The target is BolA-like protein 3 from Panagrolaimidae.

Target sequence: MGPPTTTLAEKHIVSKLKEAFKKAKIVEAEDISGGCGSMYKVRVEAPEFSGKLKVQQHKMVTDCLKEDIKNWHGIVIETKAV

Starting antibody Fv, with heavy (HC) and light (LC) chains each numbered sequentially: VH: EVQLVESGGGLVQPGGSLRLSCAASGFKLRHFAMNWVRQAPGKGLEWVSYISSSGSDIYYADSVKGRFTISRDNAKNSLYLQMNSLRAEDTAVYYCARNPPYYAPGGRTMHWGQGTLVTVSS VL: DIQLTQSPSSLSASVGDRVTITCQASQDIDDYLNWYQQKPGKAPKLLIYDADKLQTGVPSRFSGSGSGTDFTFTISSLQPEDIATYYCQQEYDYSRFTFGGGTKVEIK

Folding the sequences together gives this model.
């Protein structure tokens, strides 16, 4: 059984990203710190990214999660315009 | 410890093909975007290709578009570069490189392999 | 593509000298610029990221500054082990990295 706080944190992240990117085709989040809740990988594939450079797409994601990121040691972001 | 080990380089004639491999250890490849970067003898670094962590987003330098194909097998923790229609100007040491996290304490470092030499010559 | 023009292409300096290398981007890239050191036969090593941040484990004699289009890399007191080629690299277009042409630093 994985730690409940990282599973809930992953669901919380997905919920926030889905609300911010309502047309997203893919929204995923994973604790990549071995269950410590300190580093996350997120993936968002959304039409809202169309016409934007990767750095701009990533900033849209971090703006959405900026309060959560304060508590983390890192984030890996994958984005794609779809 | 993060390690990347390239293999598959060698001597090939113009018009030929080679497949490069990059074996990753010390981290899960599926969490990171990956790149191929090359360096011709005595010359500077040239980015070649990018593949996102899931493999769904792929880019190539104009000089290799239509000839090179980047791929990954996350289950085998490996990255590949299929090189077709090779030209003399493709002669280089080829490095695989792991993109850094967007944010991480202690810095954002791209991790590089040792490189594998590809020589395209008659 | 974002072009990076690096100057000078080579330089010679004495141990203890201050060495300055510049990198000019063809467009505003904010602070998304890194500096790498490469010794012969080795892969590049990151020294400075985000224009002015020192990578962990890198000696404090290395520094970077700048934003927008004009960037500077400095070695405050050149050491014999700093003989290398130095590259700037942009991450503004994260999916299409480009490198400067490099600066070869020698001891004389």
């Amino acid at each position: 059984m994985g730690p409940p706080t990282t599973t809930l944190a992953e669901k919380h992240i997905v919920s926030k990203l889905k609300e911010a990117f309502k047309k997203a085709k893919i929204v995923e989040a994973e604790d990549i710190s071995g269950g410590c809740g300190s580093m996350y990988k997120v993936r968002v594939e959304a039409p809202e990214f169309s016409g934007k450079l990767k750095v701009q797409q990533h900033k849209m994601v971090t703006d959405c999660l900026k309060e959560d990121i304060k508590n983390w040691h890192g984030i890996v972001i994958e984005t794609k315009a779809v | 410890e993060v390690q990347l080990v390239e293999s598959g380089g060698g001597l090939v004639q113009p018009g030929g093909s080679l497949r490069l491999s990059c074996a990753a250890s010390g981290f899960k490849l599926r969490h990171f975007a990956m790149n191929w970067v090359r360096q011709a003898p005595g010359k500077g670094l040239e980015w070649v290709s990018y593949i996102s962590s899931s493999g769904s987003d792929i880019y190539y330098a104009d000089s290799v578009k239509g000839r090179f194909t980047i791929s990954r097998d996350n289950a085998k923790n490996s990255l590949y570069l299929q090189m077709n229609s090779l030209r003399a100007e493709d002669t280089a040491v080829y490095y695989c490189a792991r993109n850094p996290p967007y944010y991480a304490p202690g810095g954002r470092t791209m991790h590089w392999g040792q490189g594998t030499l590809v020589t395209v010559s008659s | 593509d974002i072009q990076l023009t690096q100057s000078p292409s080579s330089l010679s300096a004495s141990v203890g000298d201050r060495v300055t290398i510049t990198c000019q981007a063809s467009q505003d890239i904010d602070d998304y610029l890194n500096w790498y050191q490469q010794k012969p036969g080795k892969a590049p090593k990151l020294l400075i990221y985000d224009a002015d941040k020192l990578q962990t484990g890198v000696p404090s004699r290395f520094s970077g500054s700048g934003s927008g289009t004009d960037f500077t890399f400095t070695i405050s007191s050149l050491q014999p082990e700093d003989i290398a080629t130095y590259y700037c690299q942009q991450e503004y277009d994260y999916s299409r990295f480009t490198f400067g042409g490099g600066t070869k630093v020698e001891i004389k």

All structures and effects on binding described here are computed predictions, presumably reasonable but never measured.

HC Ser54Arg, in CDR-H2, ranks lower than the starting design, which remains the parent. Serine hydrogen-bonds to Glu78 on a target strand. Arginine forms a salt bridge there instead, but brings its positive charge close to target Arg43, and HC Ser52 loses its hold on Glu78. Repulsion and disturbed hydrogen bonding probably outweigh the new ion pair.

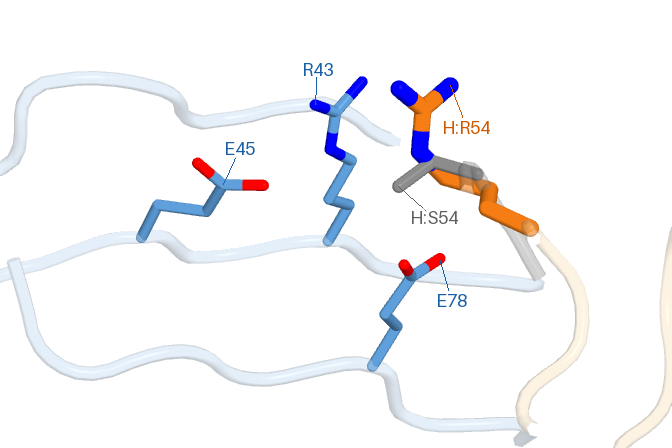
HC Ser54Arg, with the old side chain in gray, the new one in orange and target Arg43, Glu45 and Glu78 in blue. These views use one predicted model apiece and draw its polar contacts as dashes; the text follows the consensus of the predictions, so the two can differ.

HC Ala104Ser, in CDR-H3, ranks about level with the parent and is not kept. Both side chains only graze target His73 and Gly74, where a loop leads into a strand, and the added hydroxyl finds no partner on the target.

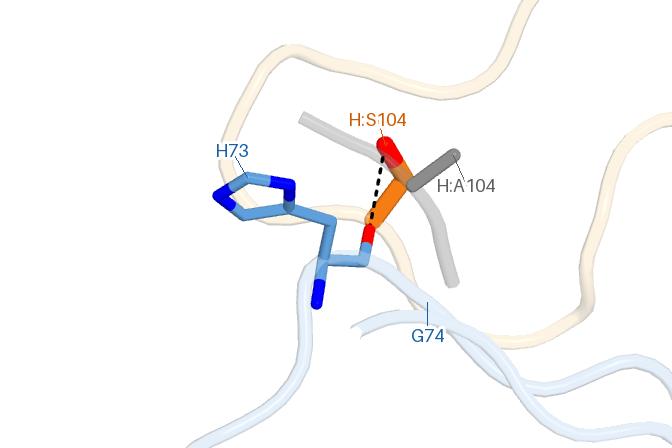
HC Ala104Ser beside target His73 and Gly74.

LC Tyr94Gln, in CDR-L3, ranks higher and becomes the parent. The tyrosine ring lies against Lys54 and His58 on a target helix, whereas glutamine makes only faint contact with His58. A slimmer, flexible polar side chain may suit this polar patch better, but the contacts alone do not explain the gain.

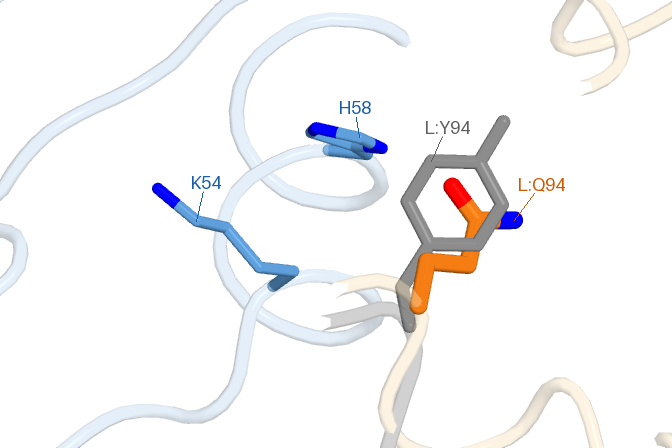
LC Tyr94Gln with target Lys54 and His58.

With HC Pro105Lys, in CDR-H3, the design ranks higher, and the mutation is carried forward. Lysine retains proline's packing against target His73 and adds a hydrogen bond between the two backbones. Proline lacks an amide hydrogen and restricts the main chain, so the benefit plausibly comes from freeing the backbone to pair with the target, and need not involve the charge.

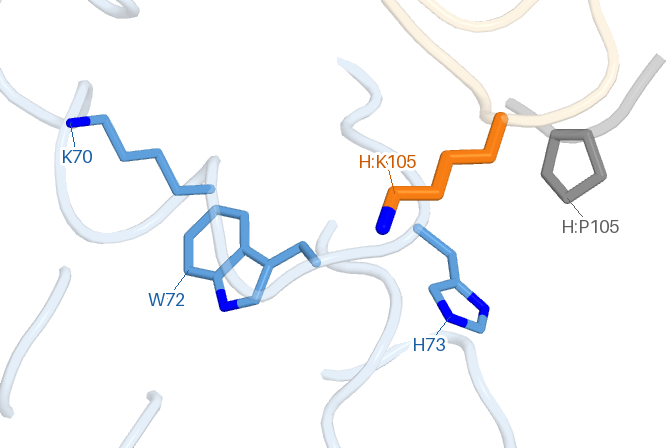
HC Pro105Lys near target Lys70, Trp72 and His73.

The triple mutant HC Ser53Gly/Tyr102Thr/Gly106Asp ranks higher and takes over as the parent. At HC position 102, threonine gives up tyrosine's packing against target Thr62 and Ile75, but keeps the main-chain bond to Ile75 and the contacts with His58 and Ile77. It also adds a hydrogen bond to the Ile77 backbone. HC Gly53 forfeits serine's bonds to target Lys41 and Glu78, while HC His31 gains a backbone hydrogen bond with Lys41. HC Asp106 just reaches target His73, where glycine had no lasting contact. Extra bonding along the target strand is an attractive explanation, although this mutant cannot apportion the credit.

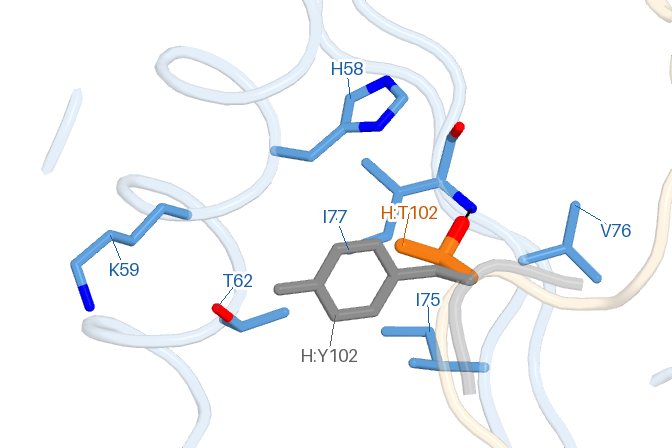
HC Tyr102Thr among target His58, Lys59, Thr62, Ile75, Val76 and Ile77.

HC Arg30Lys/Ala104Ser/Arg108Lys leaves the ranking essentially unchanged, and the parent stays. In CDR-H1, Lys30 loses arginine's salt bridge to target Glu30 and its backbone hydrogen bond with Lys41. HC position 104 remains peripheral, and neither residue at HC position 108 engages the target steadily. New packing of HC Pro101 on target Val76 and HC Asp106 on target His73 brings no net advantage.

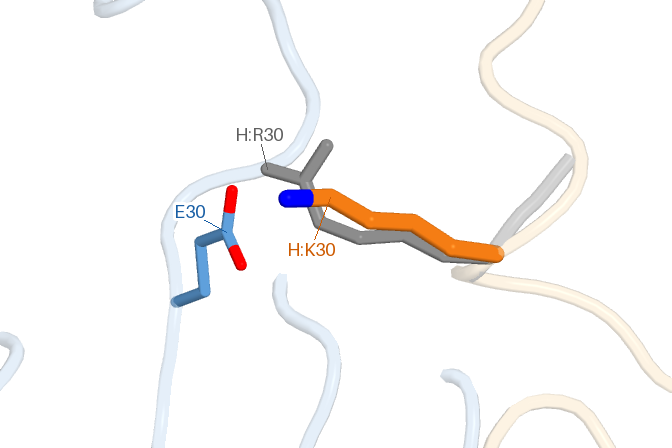
HC Arg30Lys, from the triple mutant, with target Glu30.

HC Arg30Lys alone also ranks alongside the parent and is not adopted. The bonds to target Glu30 and Lys41 again fade to glancing contacts, while HC His31 settles against Lys41. The arginine salt bridge therefore appears dispensable, perhaps because the cost of stripping water from the charges offsets much of their attraction.

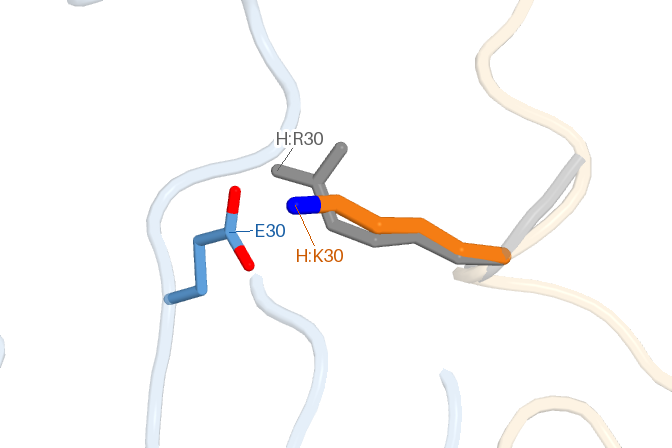
The single mutation HC Arg30Lys with target Glu30.

Combining HC Ser54Asp with LC Tyr32Phe/Tyr92Phe gives a mutant that ranks lower. Aspartate forms a salt bridge with target Arg43, but sits near the like charges of Glu45 and Glu78 and loses serine's bonds to Glu78. Hydrogen bonds from HC Ser52 to target Glu78 and from HC Ser56 to target Lys80 also disappear. The two phenylalanines preserve the LC packing on target Leu53 and Val55, so the disruption in CDR-H2 is the likelier cause, though it is not tested separately.

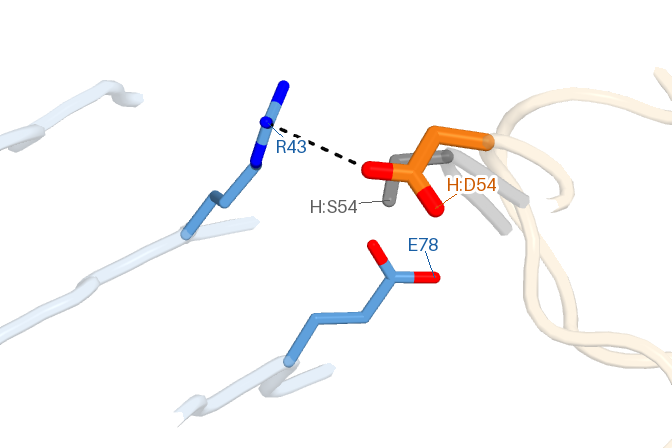
HC Ser54Asp beside target Arg43 and Glu78.

HC Ala104Ser, now made in the current parent, again makes no appreciable difference to the ranking and is left out. Serine, like alanine, merely brushes target His73 and Gly74. The neighboring changes in CDR-H3 have apparently created no role for a hydroxyl here.

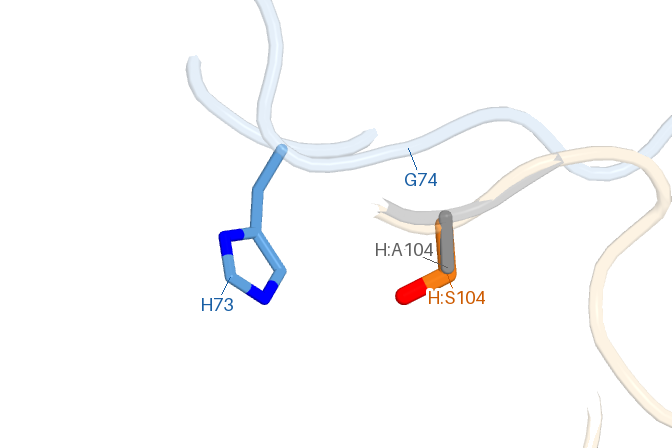
HC Ala104Ser shown with target His73 and Gly74.

HC Phe32Lys/Ser52Ala together with LC Tyr32Trp ranks lower than the parent. HC Lys32 still touches target Val76, and LC Trp32 still covers target Val55, but HC Ala52 has no hydroxyl with which to bond to target Glu78. Elsewhere, HC contacts with target Met39, Lys41 and Gly74 are lost as others form with Lys54, Trp72 and His73. The missing hydroxyl and the placement of a charge beside a hydrophobic valine are both plausible costs.

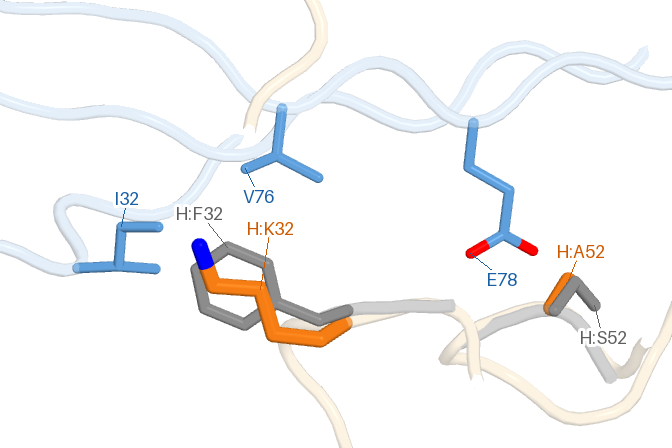
HC Phe32Lys/Ser52Ala with target Ile32, Val76 and Glu78.

HC His31Asn/Thr102Lys/Tyr103Val ranks far lower. HC Asn31 keeps contact with target Ile32 but loses histidine's hydrogen bonds with Glu30 and Lys41. HC Lys102 packs much as threonine does, without the bond to the target Ile77 backbone. HC Val103 rests on target Ile75 and no longer reaches Ile69 and Gly74 as tyrosine does. Both main-chain bonds to Ile75 survive, suggesting that backbone pairing is not enough without suitable side chains around it. Any of the three mutations could contribute to the drop.

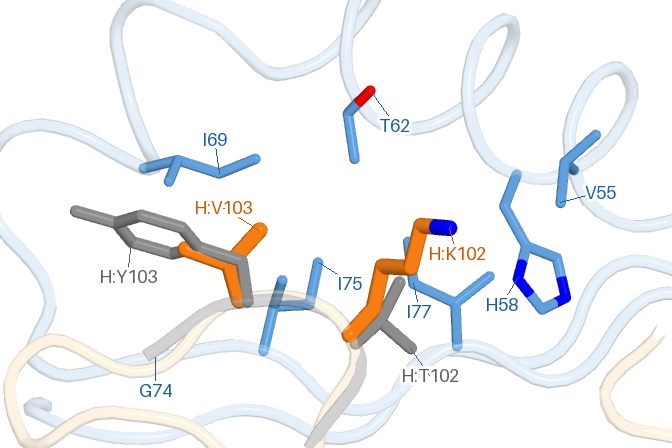
HC Thr102Lys/Tyr103Val among target Val55, His58, Thr62, Ile69, Gly74, Ile75 and Ile77.

The ranking holds roughly steady with HC Asn99Asp, which is not retained. Neither residue at this CDR-H3 position makes a persistent contact with the target, so the added negative charge has no evident partner there.

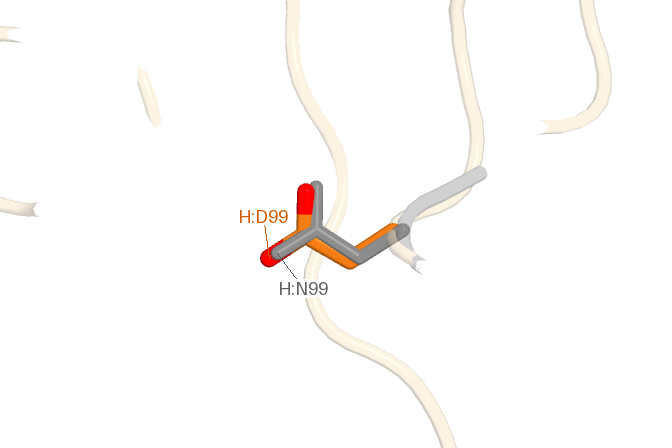
HC Asn99Asp, with no target residue near enough to be drawn.

On its own, HC Thr102Leu ranks lower. Leucine maintains the main-chain bond to target Ile75 and the packing on Ile77, but loses the contact with His58 and the hydrogen bond to the Ile77 backbone. HC Tyr103 also slips away from target Gly74. Tyrosine and lysine at HC position 102 lack the same hydrogen bond, which supports the inference that a short hydroxyl side chain is worth more here than hydrophobic bulk.

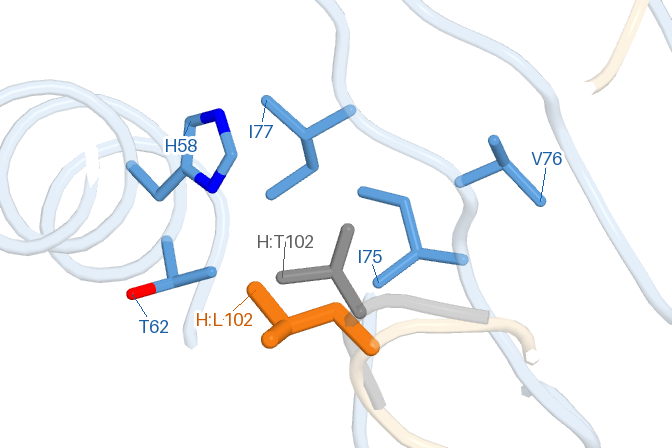
HC Thr102Leu with target His58, Thr62, Ile75, Val76 and Ile77.

HC Pro101Met/Tyr103Trp/Asp106Leu ranks on a par with the parent and does not replace it. Methionine extends proline's contact with target Met39 to Gly74, Ile75 and Val76. Tryptophan keeps tyrosine's interactions and adds packing on target His73 and Ile75, while leucine loses aspartate's marginal contact with His73. The broader packing yields no predicted benefit, although opposing effects among the mutations could cancel.

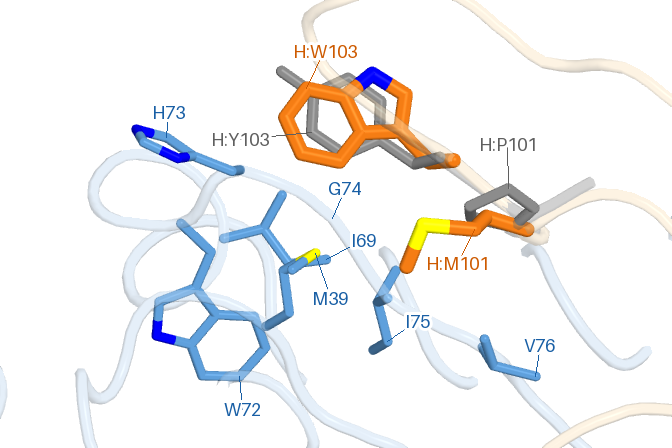
HC Pro101Met/Tyr103Trp with target Met39, Ile69, Trp72, His73, Gly74, Ile75 and Val76.

The mutant carrying HC Ser54Asn/Asp57His/Ala104Ile ranks far lower. HC Asn54 only skims target Lys41, Arg43 and Glu78, making none of serine's hydrogen bonds. HC His57 leans on target Lys80 in place of aspartate's salt bridge to target Lys54. HC His31, Ser52 and Ser56 also lose bonds with target Lys41, Glu78 and Lys80, respectively. Packing of HC Ile104 on target His73 and a backbone bond between HC Gly53 and target Glu78 do not compensate. The damage probably centers on the polar network of CDR-H2, but the individual effects are unresolved.

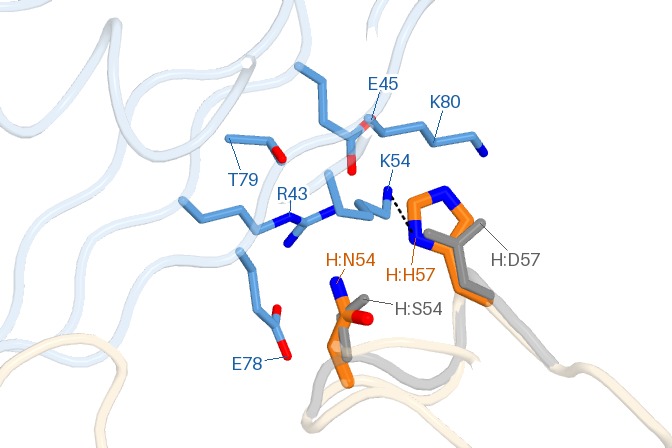
HC Ser54Asn/Asp57His with target Arg43, Glu45, Lys54, Glu78, Thr79 and Lys80.

HC His31Tyr ranks about the same as the parent, so histidine stays. Tyrosine reproduces the hydrogen bonds with target Glu30 and Lys41 and the packing on Glu30 and Ile32, and additionally lies against Lys41. Either ring, each bearing a hydrogen-bonding group, seems to serve this site.

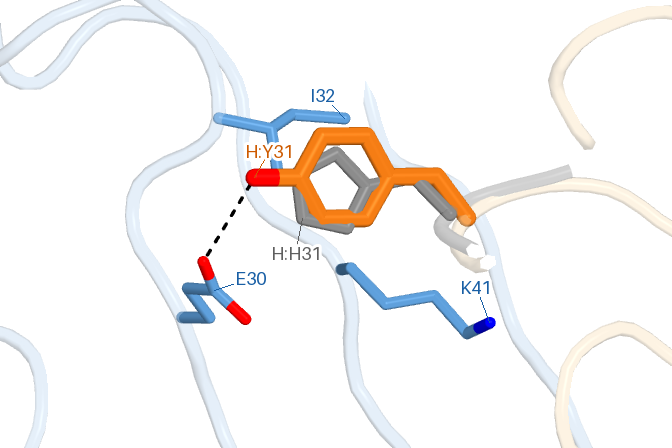
HC His31Tyr beside target Glu30, Ile32 and Lys41.

HC Ser54Lys ranks lower and is discarded. Lysine retains the backbone hydrogen bond with target Glu78 but loses the one made by serine's hydroxyl, and it places a positive charge near target Arg43. Arginine, aspartate and asparagine also sacrifice that hydroxyl bond, the latter two in combined mutants. A small, neutral donor appears to fit best among the opposite charges of this patch.

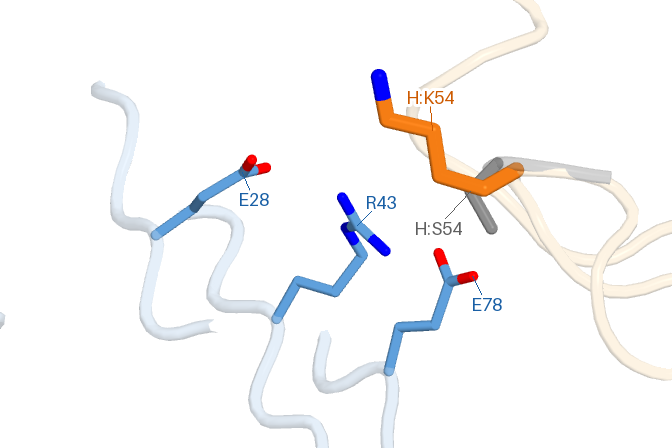
HC Ser54Lys with target Glu28, Arg43 and Glu78.

The best design overall carries HC Ser53Gly/Tyr102Thr/Pro105Lys/Gly106Asp and LC Tyr94Gln. It ranks far higher than the starting design, and its interface is predicted with confidence.

Final sequence: VH: EVQLVESGGGLVQPGGSLRLSCAASGFKLRHFAMNWVRQAPGKGLEWVSYISGSGSDIYYADSVKGRFTISRDNAKNSLYLQMNSLRAEDTAVYYCARNPPTYAKDGRTMHWGQGTLVTVSS VL: DIQLTQSPSSLSASVGDRVTITCQASQDIDDYLNWYQQKPGKAPKLLIYDADKLQTGVPSRFSGSGSGTDFTFTISSLQPEDIATYYCQQEYDQSRFTFGGGTKVEIK

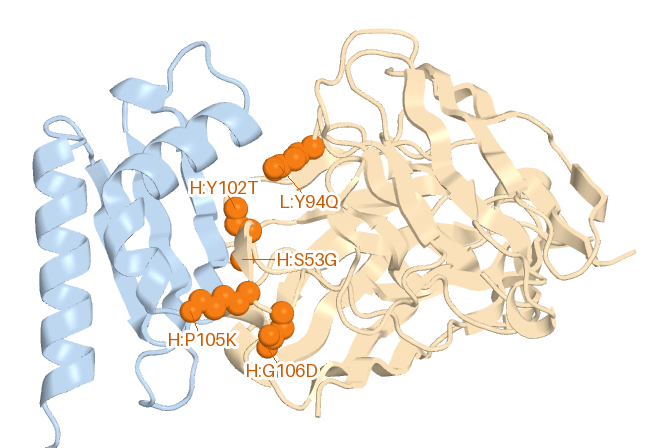
The whole final complex, with the target in pale blue, the binder in pale orange and side chains that differ from the start as orange spheres.

Against this target, the predictions favor a CDR-H3 that pairs with the backbone from His73 to Ile77. HC positions 102 and 103 bond to target Ile75 through their main chains. Threonine is preferred at 102, where it also bonds to target Ile77, and a large aromatic residue at 103 reaches target Ile69. At HC position 105, lysine is favored over proline, probably because it allows backbone pairing with target His73.

The predictions also favor small hydroxyl side chains at HC positions 52, 54 and 56 around target Glu78, with HC Asp57 facing target Lys54. Of these, only Ser54 is supported by single mutations. A polar aromatic residue suits HC position 31, next to target Glu30. Aromatic residues at LC positions 32 and 92 cover target Val55 and Leu53, while glutamine is preferred to tyrosine at LC position 94.

The changes to avoid are larger or charged residues at HC position 54, leucine in place of HC Thr102, and combinations that strip hydrogen bonds from the target's strands. Extra packing or a new salt bridge does not by itself improve predicted binding, particularly when the added charge lands beside a like charge on the target.